Fitting a helical minibinder to a VOC family protein

A surface that mixes acidic side chains, small nonpolar patches and exposed backbone poses a chemical problem: a binder has to cover the nonpolar parts without stripping water from polar groups and leaving them unpaired. The site considered here is such a surface, on a VOC family protein from the Terrabacteria group. All structures and binding outcomes below are computed predictions, and none comes from an assay.

Target sequence: MANENRTPPPVRQLRLVVEAEDYDAAVTFYRDVLGLVEREVVHGEGDARITILEAGRATLELSNPAQVNYIDGVEADGQPSAKIRVAFEVEDSDGATRHLVEAGGTLIAGPRETPWRSLNSRLNGPAGLQITLFQELEPTESDPGAGTDERRATD

Starting minibinder, 89 residues: MSRAERLARRHEEAIREARREQERERPDLERVLRLAGEAYRLYVALLREIKRLGGRASPELRRRLDQAQENVREVFKKYRALAAAAARQ

Structure prediction before any mutation:
């Protein structure tokens, strides 16, 4: 069996590129309120600008509709996901949720623990992004049903 | 006083209050967060008002807008440092 790990992967980076009509407000929200690290600001011709924020390590997560309905029930009391959500892992989901709401983010659903031991909240933020904040909790010797088993069950 | 000047003043007052609290020996971090959040919301309102005014916005108002963005950045940065330190104790 060929081991794909012996070759460099063909894709080296994911960038999420978002148009923000209230550009300065969106930059201030994600960089300064949420705390993403500024990597670069680029000025193009005229008023063209982009701010590139470091958002840690990124994955592309693809969910079928059954998984979306399941996660909406768990995280948001059944309120619907946007087609694309951005999920930020934070050290303190309760605190980060308060920070973003105080800064005018619209709370969809407050922090609650998921079956896979994550404290998750949902908000709408600037630039039209639906945000999940999540905090992975330390594993416990708890009853079955914690963590990834729920996601495998839905496959 | 214009709406933009009122928004700028309210933002600056919230920032001064937040900074004063952050400098105390035992800051009330919930109060700092509320003041910082208010300062951000006022900054956004000021930004939108200056955008509406366009060329009628004075250079002084534009300087206050630029400073307001930096104020938000610095207050939240210090808040996160204080919150992290408190969590370790």

The binder meets the target with its second and third helices, which lie across target residues Asp22 to Gly35 and His99 to Gly104. Each step makes one replacement in the parent, meaning the best design so far, and is judged against it.

1. As a result of Arg20Glu, predicted affinity toward the target is neither gained nor lost. Position 20 lies on the binder's first helix, where neither arginine nor glutamate keeps a lasting contact with the target. That probably explains why even a charge reversal has so little effect. The starting design remains the parent.

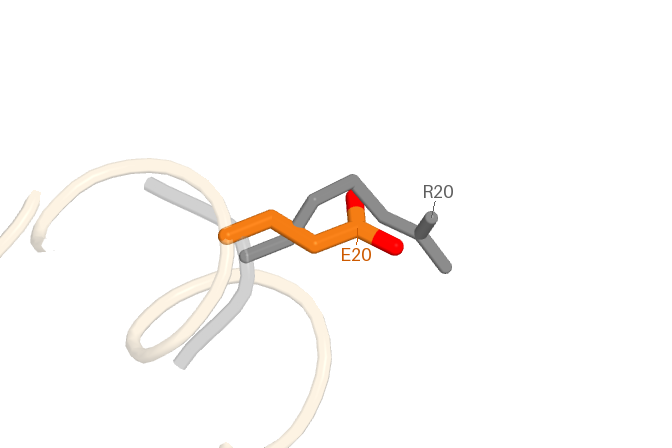
Arg20Glu, with the old side chain in gray and the new one in orange; target residues, blue in close-ups, are too distant to appear here. The close-ups each come from a single predicted structure, whose polar contacts are dashed; the discussion ignores those that don't recur across predictions.

2. With Tyr43Asn, on the second helix, the modelled complex seems far more loosely bound. The parent's tyrosine rests against target Thr28, whereas the asparagine variant cannot be placed reliably, so its contacts are unknown. A short polar amide is plausibly a poor substitute for the broad packing surface of a ring. Tyr43 stays.

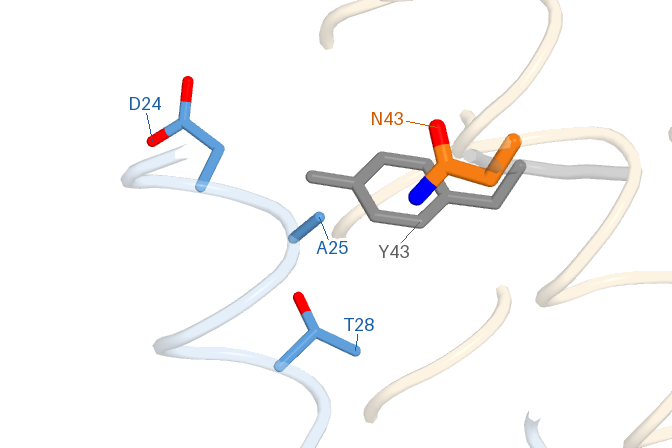
Tyr43Asn, shown with target Asp24, Ala25 and Thr28.

3. Introduced into the parent, Tyr43Trp produces a large loss in predicted binding. Tryptophan touches target Asp24 and Ala25 as well as Thr28, but its neighbors pay for it: binder Leu47 leaves target Ala25, binder Val72 leaves target Thr28, and binder Gln69 loses its hydrogen bond to that threonine. The bulky indole seems to wedge the surfaces apart, and it is not kept.

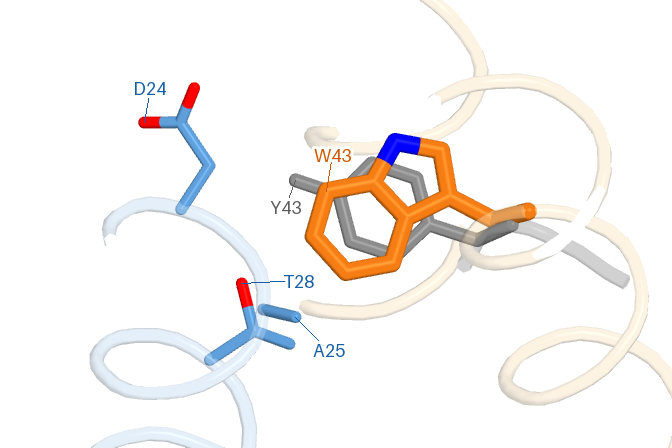
Tyr43Trp beside target Asp24, Ala25 and Thr28.

4. As a result of Tyr43Phe, predicted affinity is gained. Phenylalanine keeps the contact with target Thr28 and adds one with Asp24, against which binder Gln69 now settles too. Taken with the asparagine and tryptophan results, this suggests a space suited to a single ring, where tyrosine's hydroxyl may cost room or be unfavorable to bury. Phe43 is carried forward.

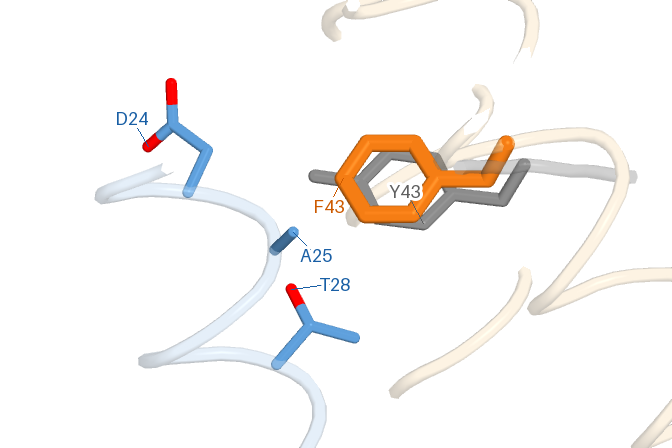
Tyr43Phe with target residues Asp24, Ala25 and Thr28.

5. With Arg73Leu, on the third helix, the computed complex seems much more loosely bound. Arginine forms a salt bridge with target Asp32 and lies against both it and the like-charged Arg31. Leucine keeps only a packing contact with target Asp32. Losing a positive charge beside that carboxylate appears to cost more than any relief from repulsion returns. Arg73 stays.

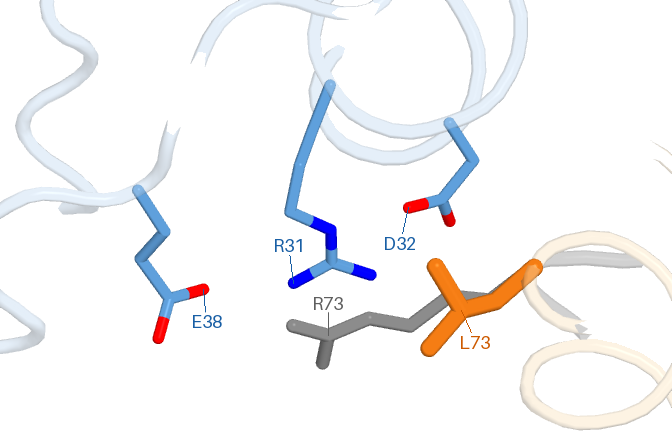
Arg73Leu near target Arg31, Asp32 and Glu38.

6. Introduced into the parent, Arg80Lys produces a gain in predicted binding. From the third helix, arginine hydrogen-bonds to the backbone of target Asp32, while lysine reaches the backbone of both Asp32 and Val33. The charge is unchanged, so the benefit is probably geometric, with the compact ammonium group fitting better among the carbonyl oxygens. Lys80 joins Phe43 in the parent.

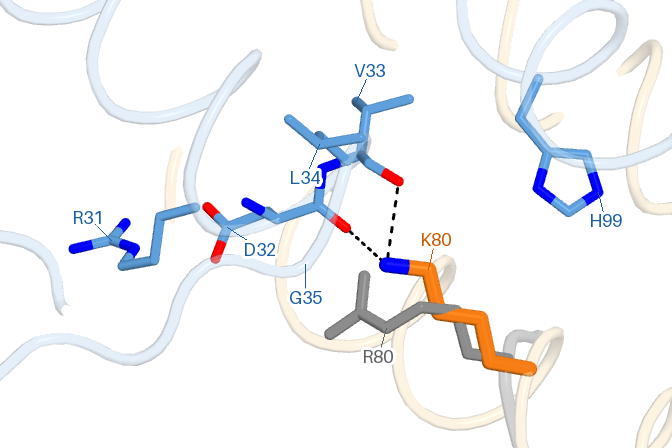
Arg80Lys with the target stretch from Arg31 to Gly35, and His99.

7. As a result of Tyr79Thr, predicted affinity falls. This third-helix tyrosine both leans on target His99 and hydrogen-bonds to it, but threonine makes no persistent contact. It also carries a hydroxyl, yet is presumably too short to deliver it: a functional group needs the right reach. The parent keeps Tyr79.

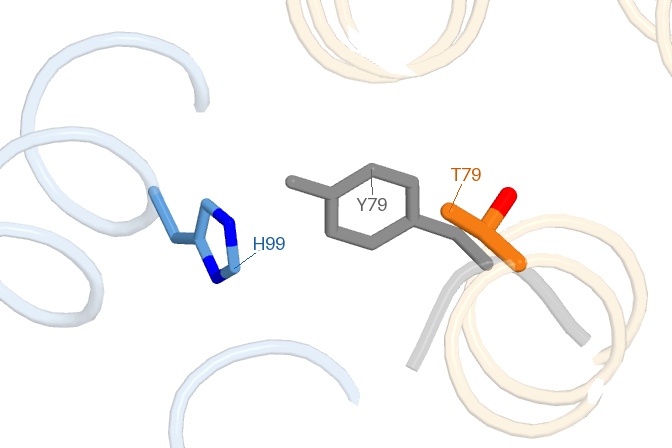
Tyr79Thr and target His99.

8. With Arg20Glu, now made in the parent carrying Phe43 and Lys80, the modelled complex seems about as tightly bound. As before, neither side chain engages the target from the first helix, and the replacement is left behind.

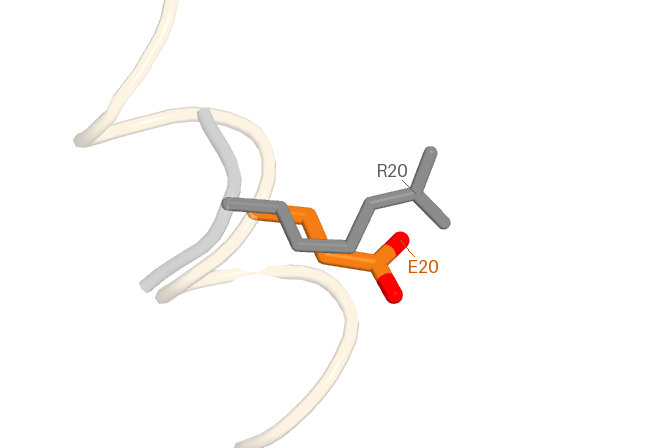
Arg20Glu, with no target residue near enough to be drawn.

9. Introduced into the parent, Phe76Trp produces a gain in computed binding. Phenylalanine on the third helix contacts target Val33, and tryptophan extends from there to His99, spanning both segments of the site. The indole likely fills available room here, in contrast to its apparent crowding at binder position 43. Trp76 is carried forward.

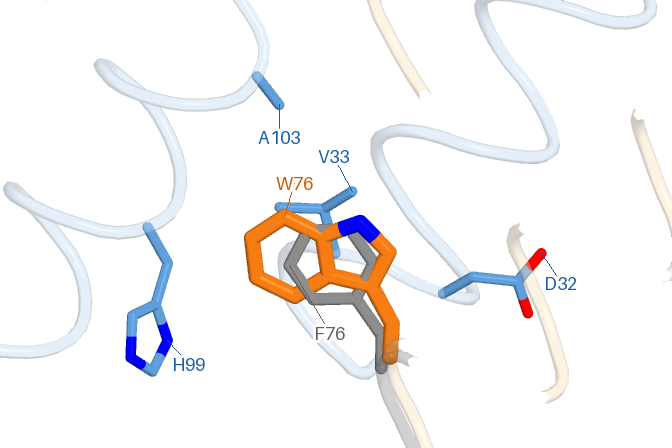
Phe76Trp among target Asp32, Val33, His99 and Ala103.

10. As a result of Arg73Lys, expected affinity is essentially unchanged. Lysine still lies against target Asp32 and near the positive Arg31, though the salt bridge is gone. Leucine also lacks that bridge and fares far worse, so the likelier requirement is a positive or at least polar group near the target aspartate, without an exact pairing geometry. The parent retains Arg73.

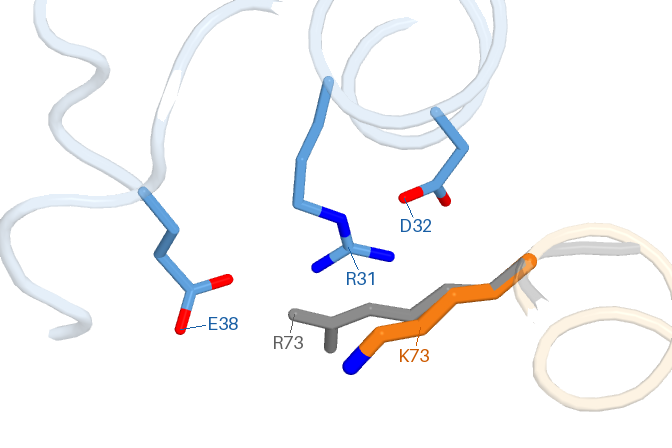
Arg73Lys near target Arg31, Asp32 and Glu38.

11. With Lys80Gln, the predicted complex seems just as tightly bound. Glutamine gives up lysine's packing against target Val33 but preserves the hydrogen bonds to the backbone of Asp32 and Val33. Since a neutral amide matches lysine while the charged arginine trails it, donor placement seems to matter more here than charge. Lys80 stays.

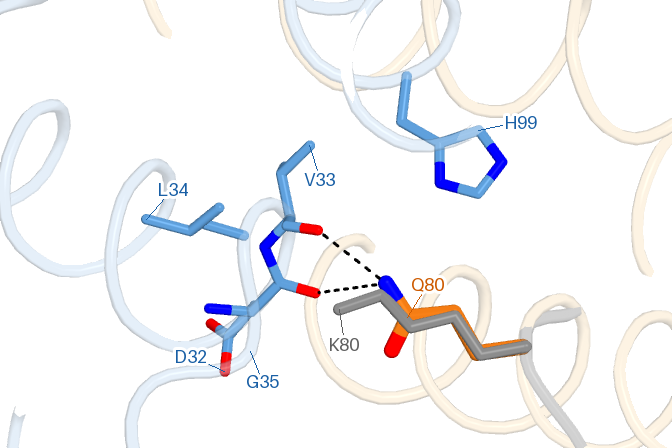
Lys80Gln with target Asp32, Val33, Leu34, Gly35 and His99.

12. Introduced into the parent, Lys51Arg produces no net change in predicted binding. Near the end of the second helix, either residue forms a salt bridge with target Asp22 and a hydrogen bond to the backbone of Glu21. The two long, basic side chains look interchangeable at this edge of the site, and Lys51 remains.

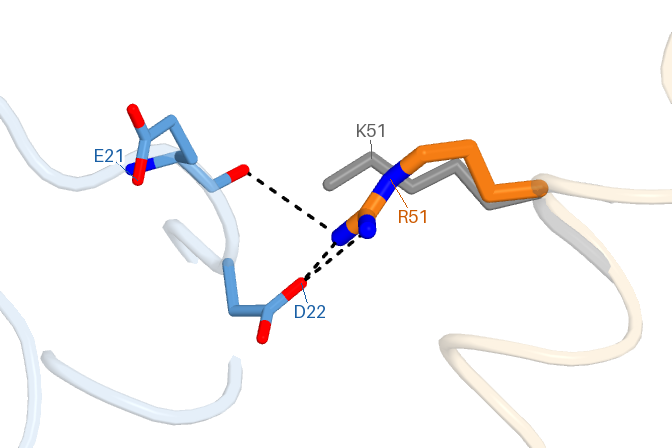
Lys51Arg beside target Glu21 and Asp22.

13. As a result of Val72Thr, on the third helix, computed affinity is neither gained nor lost. Valine sits against target Thr28, whereas the similarly shaped but more polar threonine only grazes it. Binder Phe43 also loses a contact that it has with target Ala25 in the parent. The contacts do not explain why these losses go unpenalized. Val72 is retained.

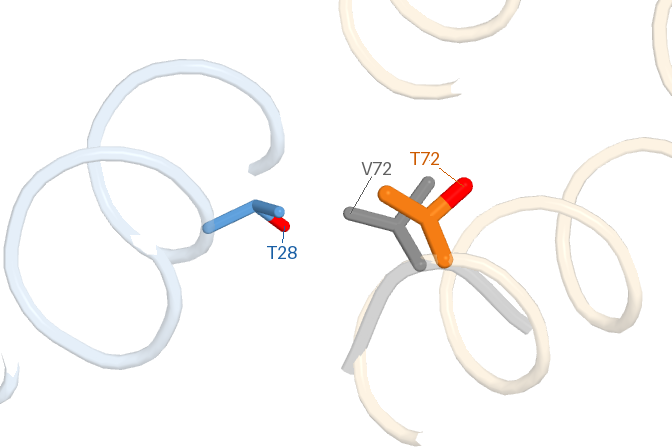
Val72Thr and target Thr28.

14. With Tyr40Met, on the second helix, the modelled complex seems as tightly bound as the parent. Methionine covers target Thr28, Phe29 and Ala103, as tyrosine does, but lacks the hydrogen bond to the backbone of Ala25. Nonpolar coverage may be the main job here, as a hydrogen bond can add little when it merely replaces one to water. Tyr40 stays.

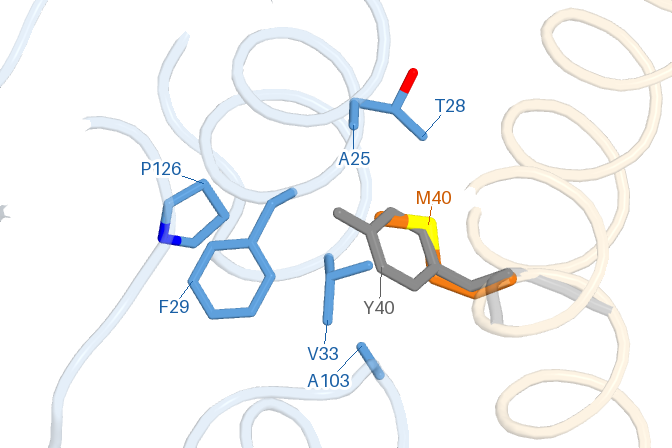
Tyr40Met among target Ala25, Thr28, Phe29, Val33, Ala103 and Pro126.

15. Introduced into the parent, Arg34Leu leaves predicted binding about where it was. This second-helix arginine only brushes target Glu102, and leucine makes similarly faint contact with Glu102 and Arg98. Neither seems engaged enough for its chemistry to matter, so the parent is unchanged.

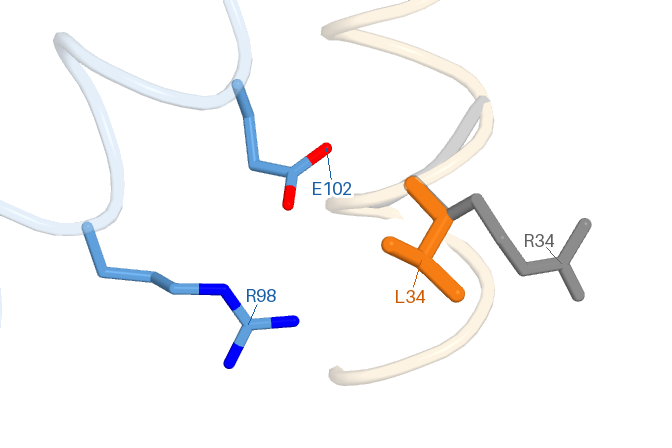
Arg34Leu near target Arg98 and Glu102.

16. As a result of Gly37Asp, predicted affinity drops sharply. Glycine on the second helix just skims target Glu102 and Ala103. Aspartate presses against that glutamate and hydrogen-bonds to the alanine's backbone, while binder Arg41 loses its salt bridge to target Glu102 and its contact with Gly104. Added bulk, repulsion between acids, or both could be responsible, and this variant cannot separate them. Gly37 stays.

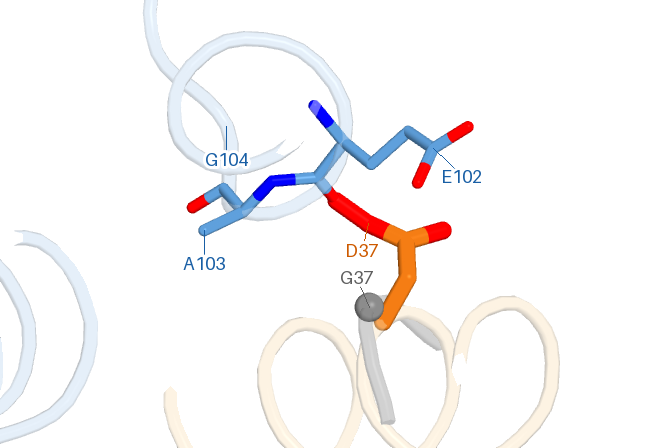
Gly37Asp beside target Glu102, Ala103 and Gly104.

17. With Leu33Ala, the computed complex seems more loosely bound. Leucine, early in the second helix, lies against target His99 and Glu102, which alanine hardly reaches. The salt bridge from binder Arg41 to target Glu102 also disappears, so leucine may both supply nonpolar surface and help position that glutamate. The parent keeps Leu33.

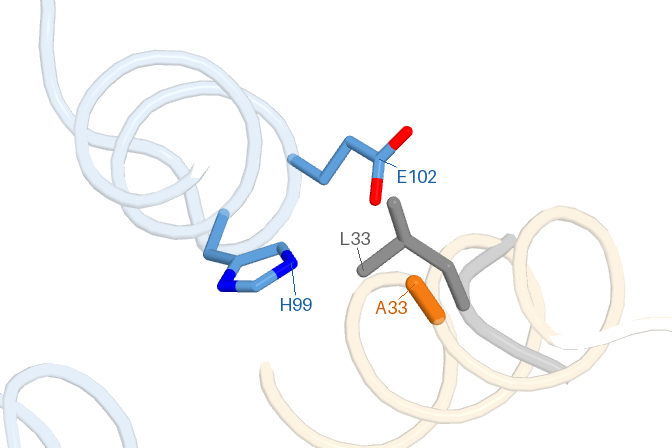
Leu33Ala with target His99 and Glu102.

18. Introduced into the parent, Arg41Met produces no net change in expected binding. Methionine preserves this second-helix position's contact with target Gly104, but has neither arginine's salt bridge to Glu102 nor its hydrogen bond to that residue's backbone. These polar links seem dispensable, which suggests that the broken bridge alone does not account for the outcomes of steps 16 and 17. Arg41 remains.

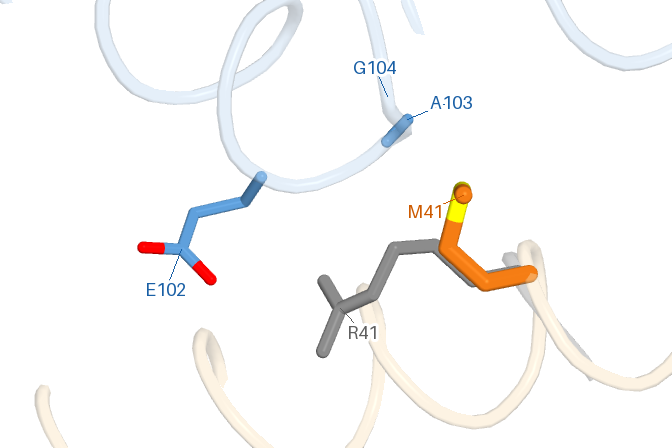
Arg41Met beside target Glu102, Ala103 and Gly104.

The best design overall is the parent established in step 9, carrying Tyr43Phe, Phe76Trp and Arg80Lys. It is predicted to bind far better than the starting design, and its interface is modelled with confidence.

Final sequence: MSRAERLARRHEEAIREARREQERERPDLERVLRLAGEAYRLFVALLREIKRLGGRASPELRRRLDQAQENVREVWKKYKALAAAAARQ

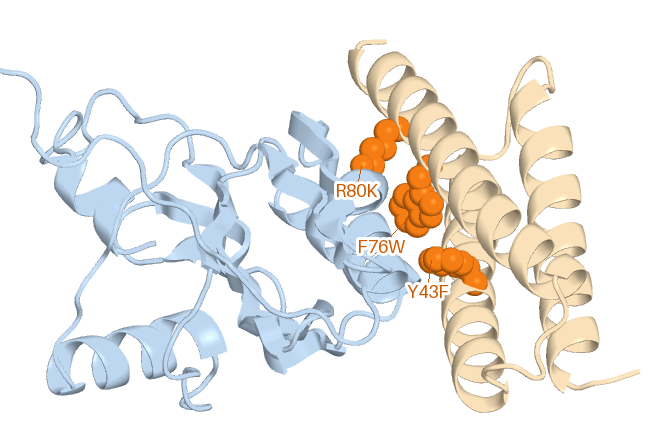
The whole final complex, with the target in pale blue, the binder in pale orange and the side chains that differ from the start as orange spheres.

Against this target, the predictions favor nonpolar and aromatic side chains sized to their own positions. Binder position 43 does best with phenylalanine over target Asp24, Ala25 and Thr28, while position 76 benefits from tryptophan spanning target Val33 and His99. Binder Leu33 and Tyr79 also meet that histidine, and shortening either weakens predicted binding. Binder position 40 accepts tyrosine or methionine over target Thr28, Phe29 and Ala103.

Among polar residues, the predictions favor arginine or lysine at binder position 73, beside target Asp32, and lysine or glutamine at position 80, donating hydrogen bonds to the target backbone at Asp32 and Val33. Binder positions 20, 34, 41, 51 and 72 tolerate the replacements tried, although position 51 is tested only with its charge preserved. The models argue against asparagine or tryptophan at binder position 43, leucine at 73 and aspartate in place of Gly37. More generally, they favor new contacts that leave the neighboring ones in place.